# A minibinder against a bacterial DUF2383 domain-containing protein

The target is a bacterial DUF2383 domain-containing protein.

Target sequence: MTKAVQDQLQDRCNAIEESYEFMLAYAAQGLSGDSGSESGGQLRDYLQRSDKAMTGLGDVFRKLVDDSAVEPADCYERFIVVLERDASDAQAAIQLAMAQPSISSQLIDNLNASIHLRALLTDLFLIDEILKQRTKAAPSSDAT

Starting binder sequence: SERAAYEAELRQTRARIIELVQEIADLRAEGADSSGQRMQRYDQVDELMEVASQIKEILEELQ

All structures and outcomes described here are computational predictions of the interface, not measurements.

## Around the target's L24

Round 1 swaps V to Y at position 45, on the binder's second helix, where the valine rests against the target's L24. With this swap, the binder is predicted to bind more tightly. The tyrosine keeps the contact and adds a hydrogen bond to the backbone of L24, so its reach and polar tip probably both help. The variant becomes the parent sequence, the best design so far and the basis for further swaps.

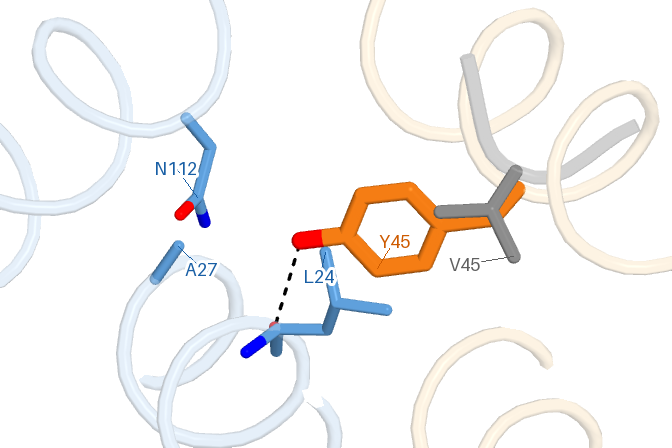
V to Y at position 45, with the old side chain gray, the new one orange, and target residues L24, A27 and N112 blue. Here and below, any dashes link polar atoms that lie close in one sampled model; the text follows the consensus of the predictions, so the two can differ.

Round 2 swaps V to Y at position 21, on the first helix, where the valine sits against the target's E21, L24 and A25. The takeaway is that predicted binding deteriorates sharply, and the parent sequence stands. The tyrosine touches E21 and A25 but loses L24, while the binder's R38 slips off the target's E17 and F125. The ring is probably too large for this space.

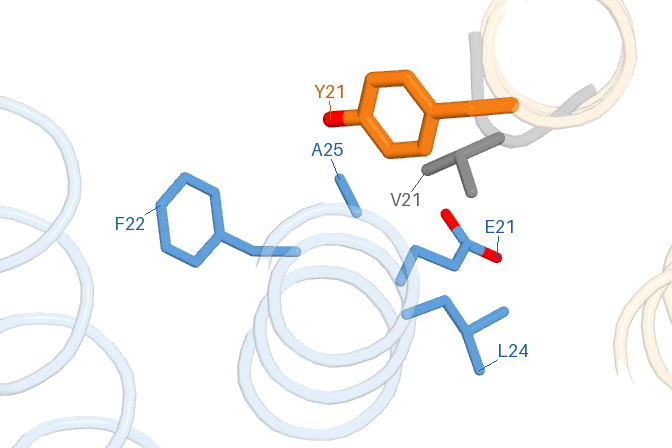
V to Y at position 21, with target residues E21, F22, L24 and A25.

Round 3 swaps V to R at position 21, replacing the same valine beside the target's E21, L24 and A25. The swap reads as a large loss for predicted binding and is dropped. No reliable placement of the binder emerges. Although arginine could in principle pair with E21, both results at this position suggest a need for a compact, nonpolar side chain.

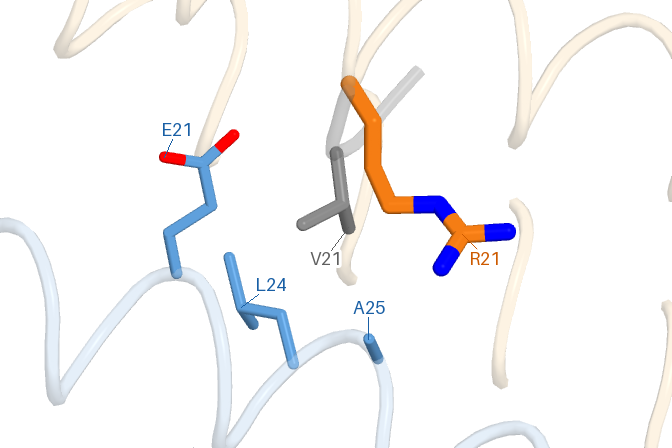
V to R at position 21, with target residues E21, L24 and A25.

## Along the binder's second helix

Round 4 swaps Y to M at position 42. The tyrosine hydrogen-bonds to the target's E17 and lies against its Y20, L24, R118 and F125. The swap is notable for leaving predicted binding about where it was, and the parent sequence keeps tyrosine. Methionine still reaches Y20, R118 and F125, so a long nonpolar chain seems able to do much of the ring's work. New salt bridges from the binder's R28 and D43 may offset the lost contacts.

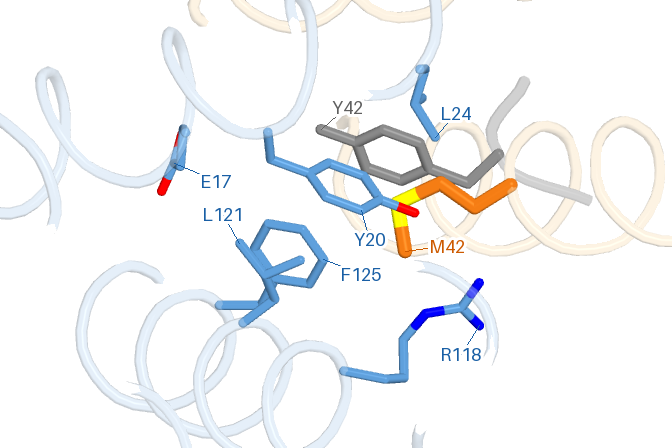
Y to M at position 42, with target residues E17, Y20, L24, R118, L121 and F125.

Round 5 swaps E to V at position 50, where the glutamate makes no lasting contact with the target. With valine, the binder is expected to bind about as tightly, and the parent sequence is unchanged. The new residue finds no partner either, which probably explains why removing the charge matters so little.

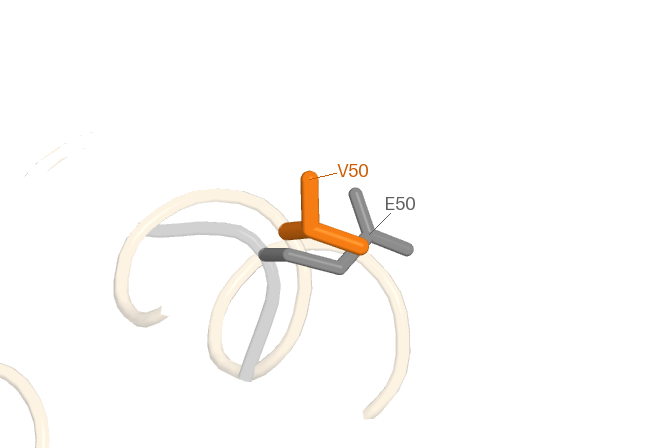
E to V at position 50, with no target residue near enough to be drawn.

Round 6 swaps M to V at position 49, where the methionine reaches the target's A27, A28 and D109. The upshot is that modelled binding deteriorates, so methionine stays. Valine only grazes D109 and loses both alanines. Its short, branched side chain apparently cannot span the gap that the flexible methionine fills.

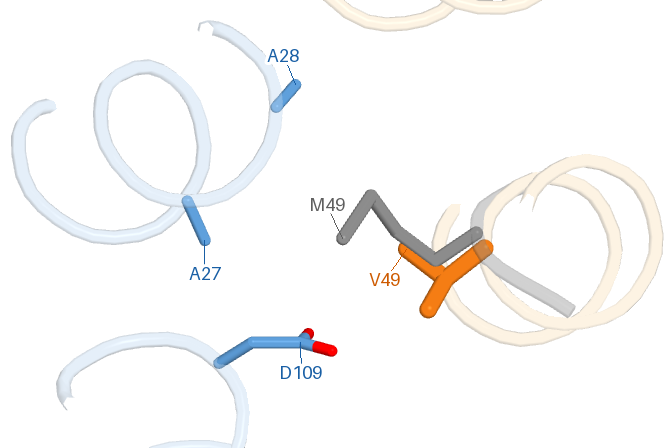
M to V at position 49, with target residues A27, A28 and D109.

## The target's glutamates and K132

Round 7 swaps R to K at position 28, on the first helix. The arginine lies along the target's E17, E18 and E21 and forms a salt bridge with E21. This amounts to a loss for predicted binding and is not kept. Lysine touches E17 and pairs with E18 but no longer reaches E21. Charge alone seems insufficient, perhaps because arginine's broad guanidinium group engages clustered carboxylates better than a single amine does.

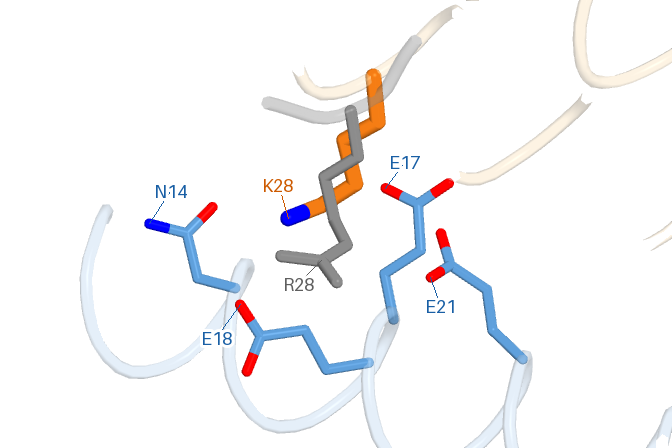
R to K at position 28, with target residues N14, E17, E18 and E21.

Round 8 swaps R to T at position 28, again replacing the arginine that meets the target's E17, E18 and E21. The swap deserves attention because it severely impairs predicted binding, and arginine is retained. Threonine touches E17 and hydrogen-bonds to E21, but it cannot form a salt bridge, and the binder's Y42 loses its hydrogen bond to the target's E17. Giving up both charge and length probably explains why it fares worse than lysine.

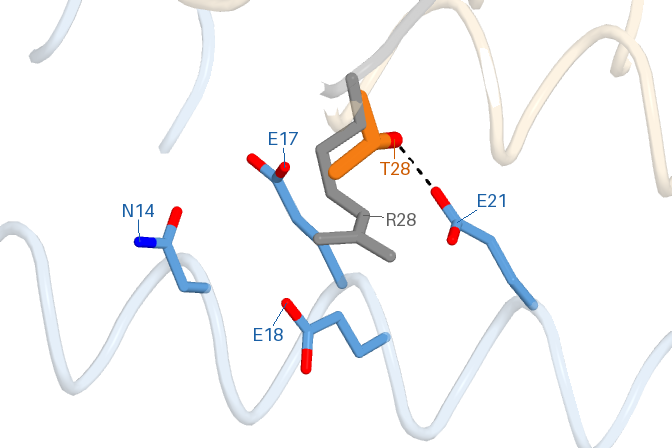
R to T at position 28, with target residues N14, E17, E18 and E21.

Round 9 swaps D to G at position 33, in the loop between the binder's helices, where the aspartate forms a salt bridge with the target's K132. With glycine, the binder is predicted to bind far less tightly, and the swap is discarded. A backbone hydrogen bond to K132 replaces the bridge, and the binder shifts, drawing its V21 away from the target's E21 and L24. The lost charge pair, a more flexible loop, or both may be responsible.

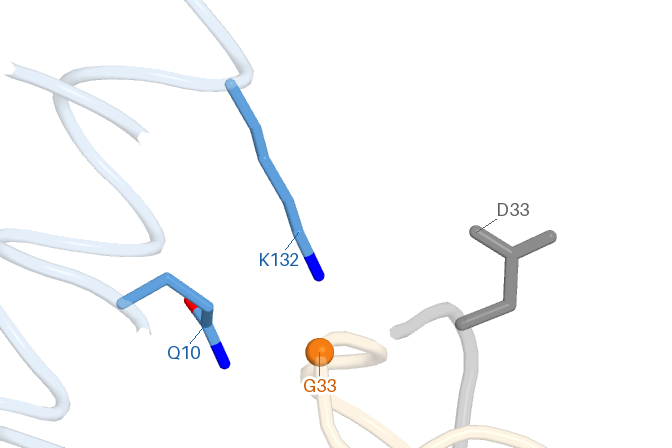
D to G at position 33, with target residues Q10 and K132 and the old binder laid onto the new pose.

## Between the target's Y20 and F125

Round 10 swaps Y to V at position 42, where the tyrosine bonds to the target's E17 and touches its Y20, L24, R118 and F125. The takeaway is that computed binding deteriorates, and the parent sequence stands. Valine makes only glancing contact with Y20. Set beside the methionine result, this suggests that a nonpolar residue serves here only if it is long enough to fill the space.

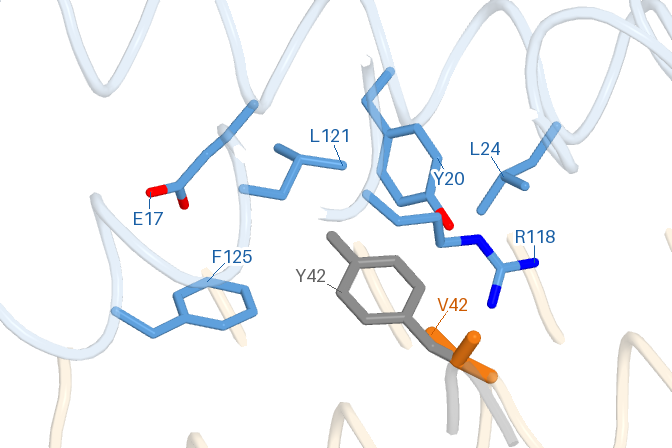
Y to V at position 42, with target residues E17, Y20, L24, R118, L121 and F125.

Round 11 swaps Y to E at position 42, taking the same ring from among the target's Y20, L24 and F125. The swap counts as a heavy loss for predicted binding and is set aside. The modelled complex is too uncertain to assign contacts. A plausible reading is that a carboxylate suits neither the hydrophobic surroundings nor the target's nearby E17, even with its R118 close by.

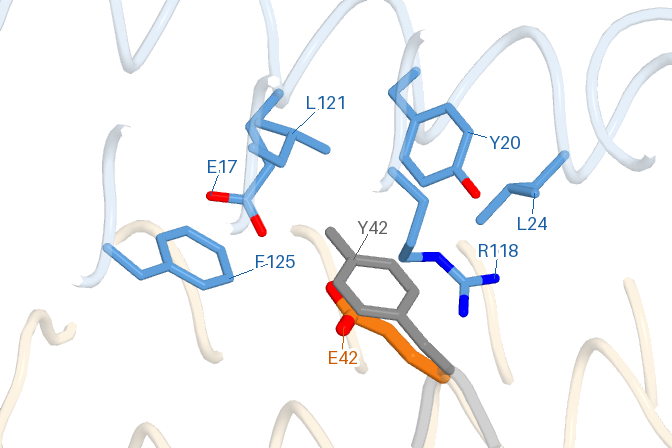
Y to E at position 42, with the variant laid onto the earlier design's pose beside target residues E17, Y20, L24, R118, L121 and F125.

## The target helix bearing E21 and A25

Round 12 swaps I to F at position 18, on the first helix, where the isoleucine touches the target's A25. The swap is instructive because it hardly moves predicted binding, and it is not carried forward. Phenylalanine spreads over the target's A25, A28 and Q29, while the binder's I17 loses its own contact with that A28. The larger ring may simply trade one contact for another.

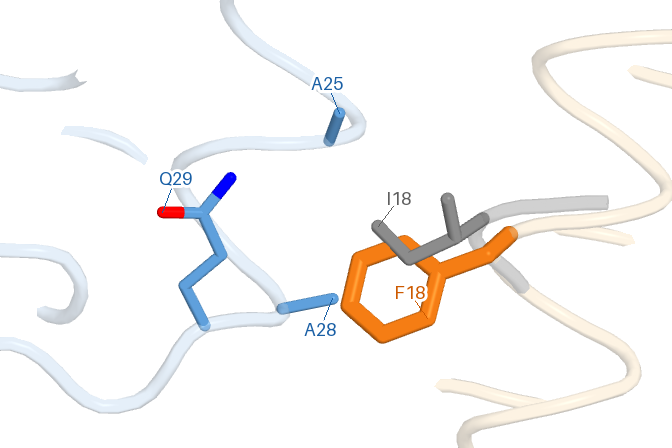
I to F at position 18, with target residues A25, A28 and Q29.

Round 13 swaps I to R at position 24, where the first-helix isoleucine leans on the target's E21. With arginine, the binder is expected to bind much less tightly, so isoleucine stays. The new residue forms salt bridges with the target's E17 and E21, but the binder's R28 loses close contact with the target's E18 and E21. The two arginines, one helical turn apart, probably compete for the same acidic patch.

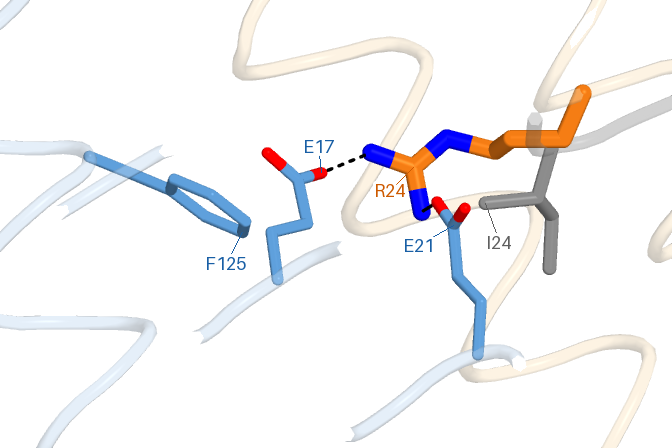
I to R at position 24, with target residues E17, E21 and F125.

Round 14 swaps Y to L at position 45, where the tyrosine touches the target's L24 and bonds to its backbone. In short, predicted binding deteriorates steeply, and tyrosine is kept. Leucine merely brushes L24 and cannot make the hydrogen bond, and the binder's I17, I18 and V21 lose contacts with the target's A25 and A28. New polar contacts elsewhere do not compensate. Like valine, leucine lacks the reach and hydroxyl that this site seems to reward.

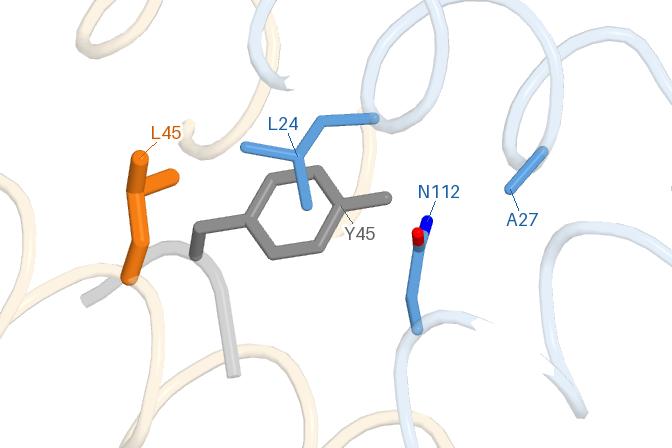
Y to L at position 45, with target residues L24, A27 and N112.

## The target's R118 and the interface margins

Round 15 swaps D to Q at position 46, where the second-helix aspartate forms a salt bridge with the target's R118. This registers as a loss for modelled binding and is dropped. Glutamine holds no stable contact, and the binder's Y42 also parts from R118. The binder's D43 takes up a bridge to that arginine without making up the difference, which suggests that the placement of the negative charge matters.

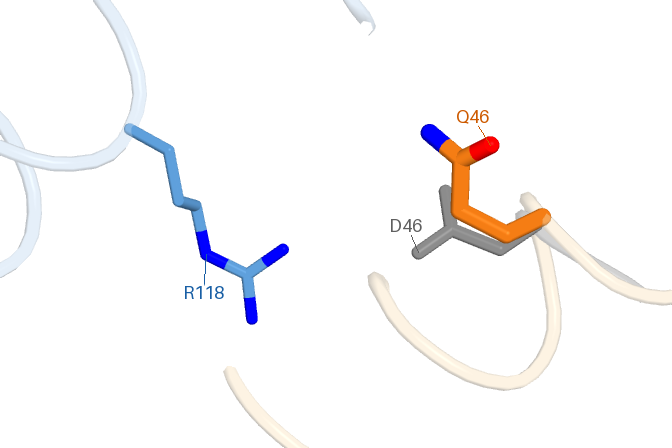
D to Q at position 46, with target residue R118.

Round 16 swaps I to W at position 17, where the first-helix isoleucine rests on the target's A28. The swap merits a look because it greatly impairs predicted binding, leaving the parent sequence in place. The binder settles into no dependable position, so contacts cannot show the cause. The bulky indole may keep the helices from approaching the target closely.

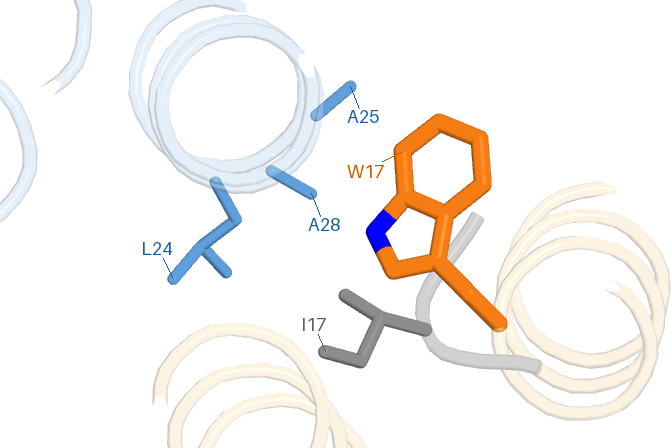
I to W at position 17, with target residues L24, A25 and A28.

Round 17 swaps K to L at position 56, toward the end of the second helix, where the lysine hydrogen-bonds to the target's Q106. With leucine, the binder is predicted to bind more tightly, and this variant becomes the parent sequence. Leucine itself has no persistent target contact. Elsewhere, the binder's R28 gains salt bridges to the target's E17 and E18, and the binder's R38 gains one to the target's E21, while some first-helix packing is lost. The benefit is probably indirect, perhaps because leucine favors a helix or because releasing Q106 lets the binder settle toward the glutamates.

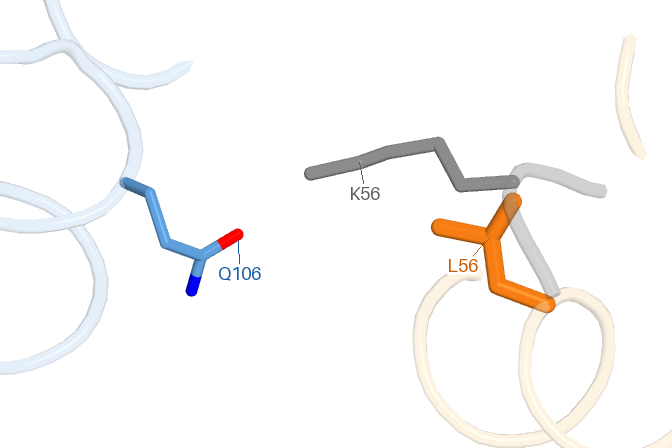
K to L at position 56, with target residue Q106.

Round 18 swaps S to Y at position 35, at the start of the second helix, where the serine touches the target's F125. The result is that predicted binding deteriorates, so serine remains. Tyrosine also meets F125, and the binder's R14 and I17 gain contact with the target's A28, but the salt bridges acquired in round 17 disappear. The larger side chain may ease this end of the binder away from the acidic patch.

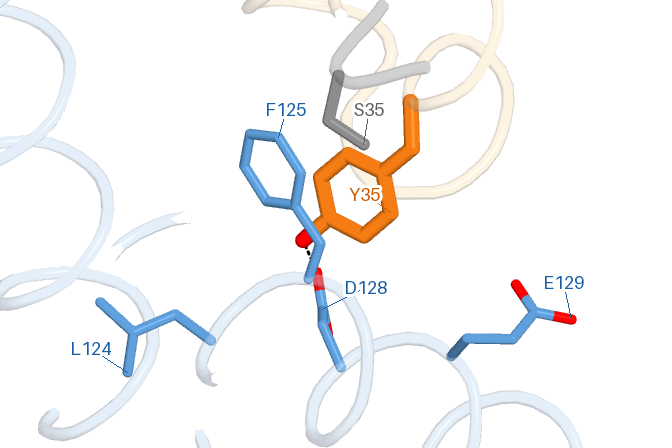
S to Y at position 35, with target residues L124, F125, D128 and E129.

Round 19 swaps T to L at position 13, a first-helix site with no regular target contact. The swap proves a large loss for predicted binding and is not adopted. Leucine makes no regular contact either, yet the binder sits differently on the target. Local contacts do not explain this result.

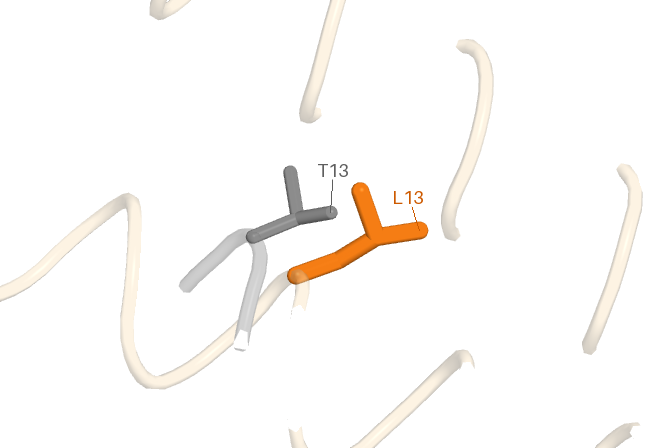
T to L at position 13, with the old binder laid onto the new pose and no target residue near enough to be drawn.

## The whole interface

The best design carries two swaps, V to Y at position 45 and K to L at position 56. It is predicted to bind far better than the starting binder, and its interface is modelled with confidence.

Final binder sequence: SERAAYEAELRQTRARIIELVQEIADLRAEGADSSGQRMQRYDQYDELMEVASQILEILEELQ

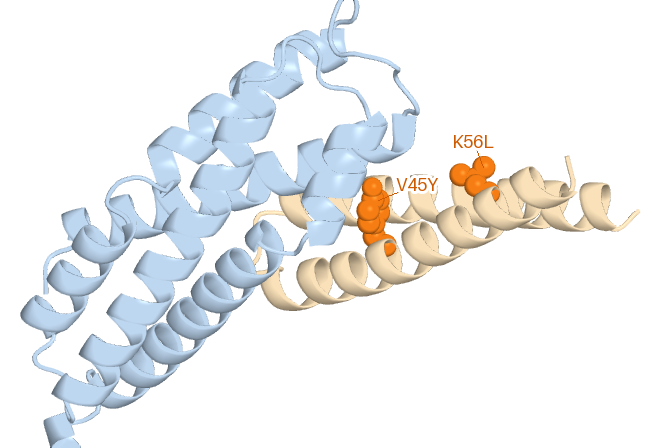
The final complex, with the target pale blue, the binder pale orange, and the side chains that differ from the start as orange spheres.

The predictions favor a hydrophobic center flanked by matched charges. At the center, binder position 45 does best with tyrosine, which reaches both the side chain and the backbone of the target's L24. Position 42 calls for a large, uncharged residue, tyrosine or methionine, against the target's Y20 and R118. Position 49 prefers the length of methionine to valine, while positions 17, 21 and 24 favor their modest aliphatic side chains and position 35 its small serine.

Around this center, the target's E17, E18 and E21 are well served by arginine at binder position 28, supported by the binder's R38. Aspartate is favored at binder position 33, facing the target's K132, and at position 46, facing its R118. Position 56 does better with leucine than with lysine, although only lysine touches the target.

The predictions argue against bulky replacements at binder positions 17, 21 and 35, a short or acidic residue at 42, a competing arginine at 24, and loss of the charges at 28, 33 or 46. They also counsel care outside the contact surface, where valine at position 50 is tolerated but leucine at position 13 is best avoided.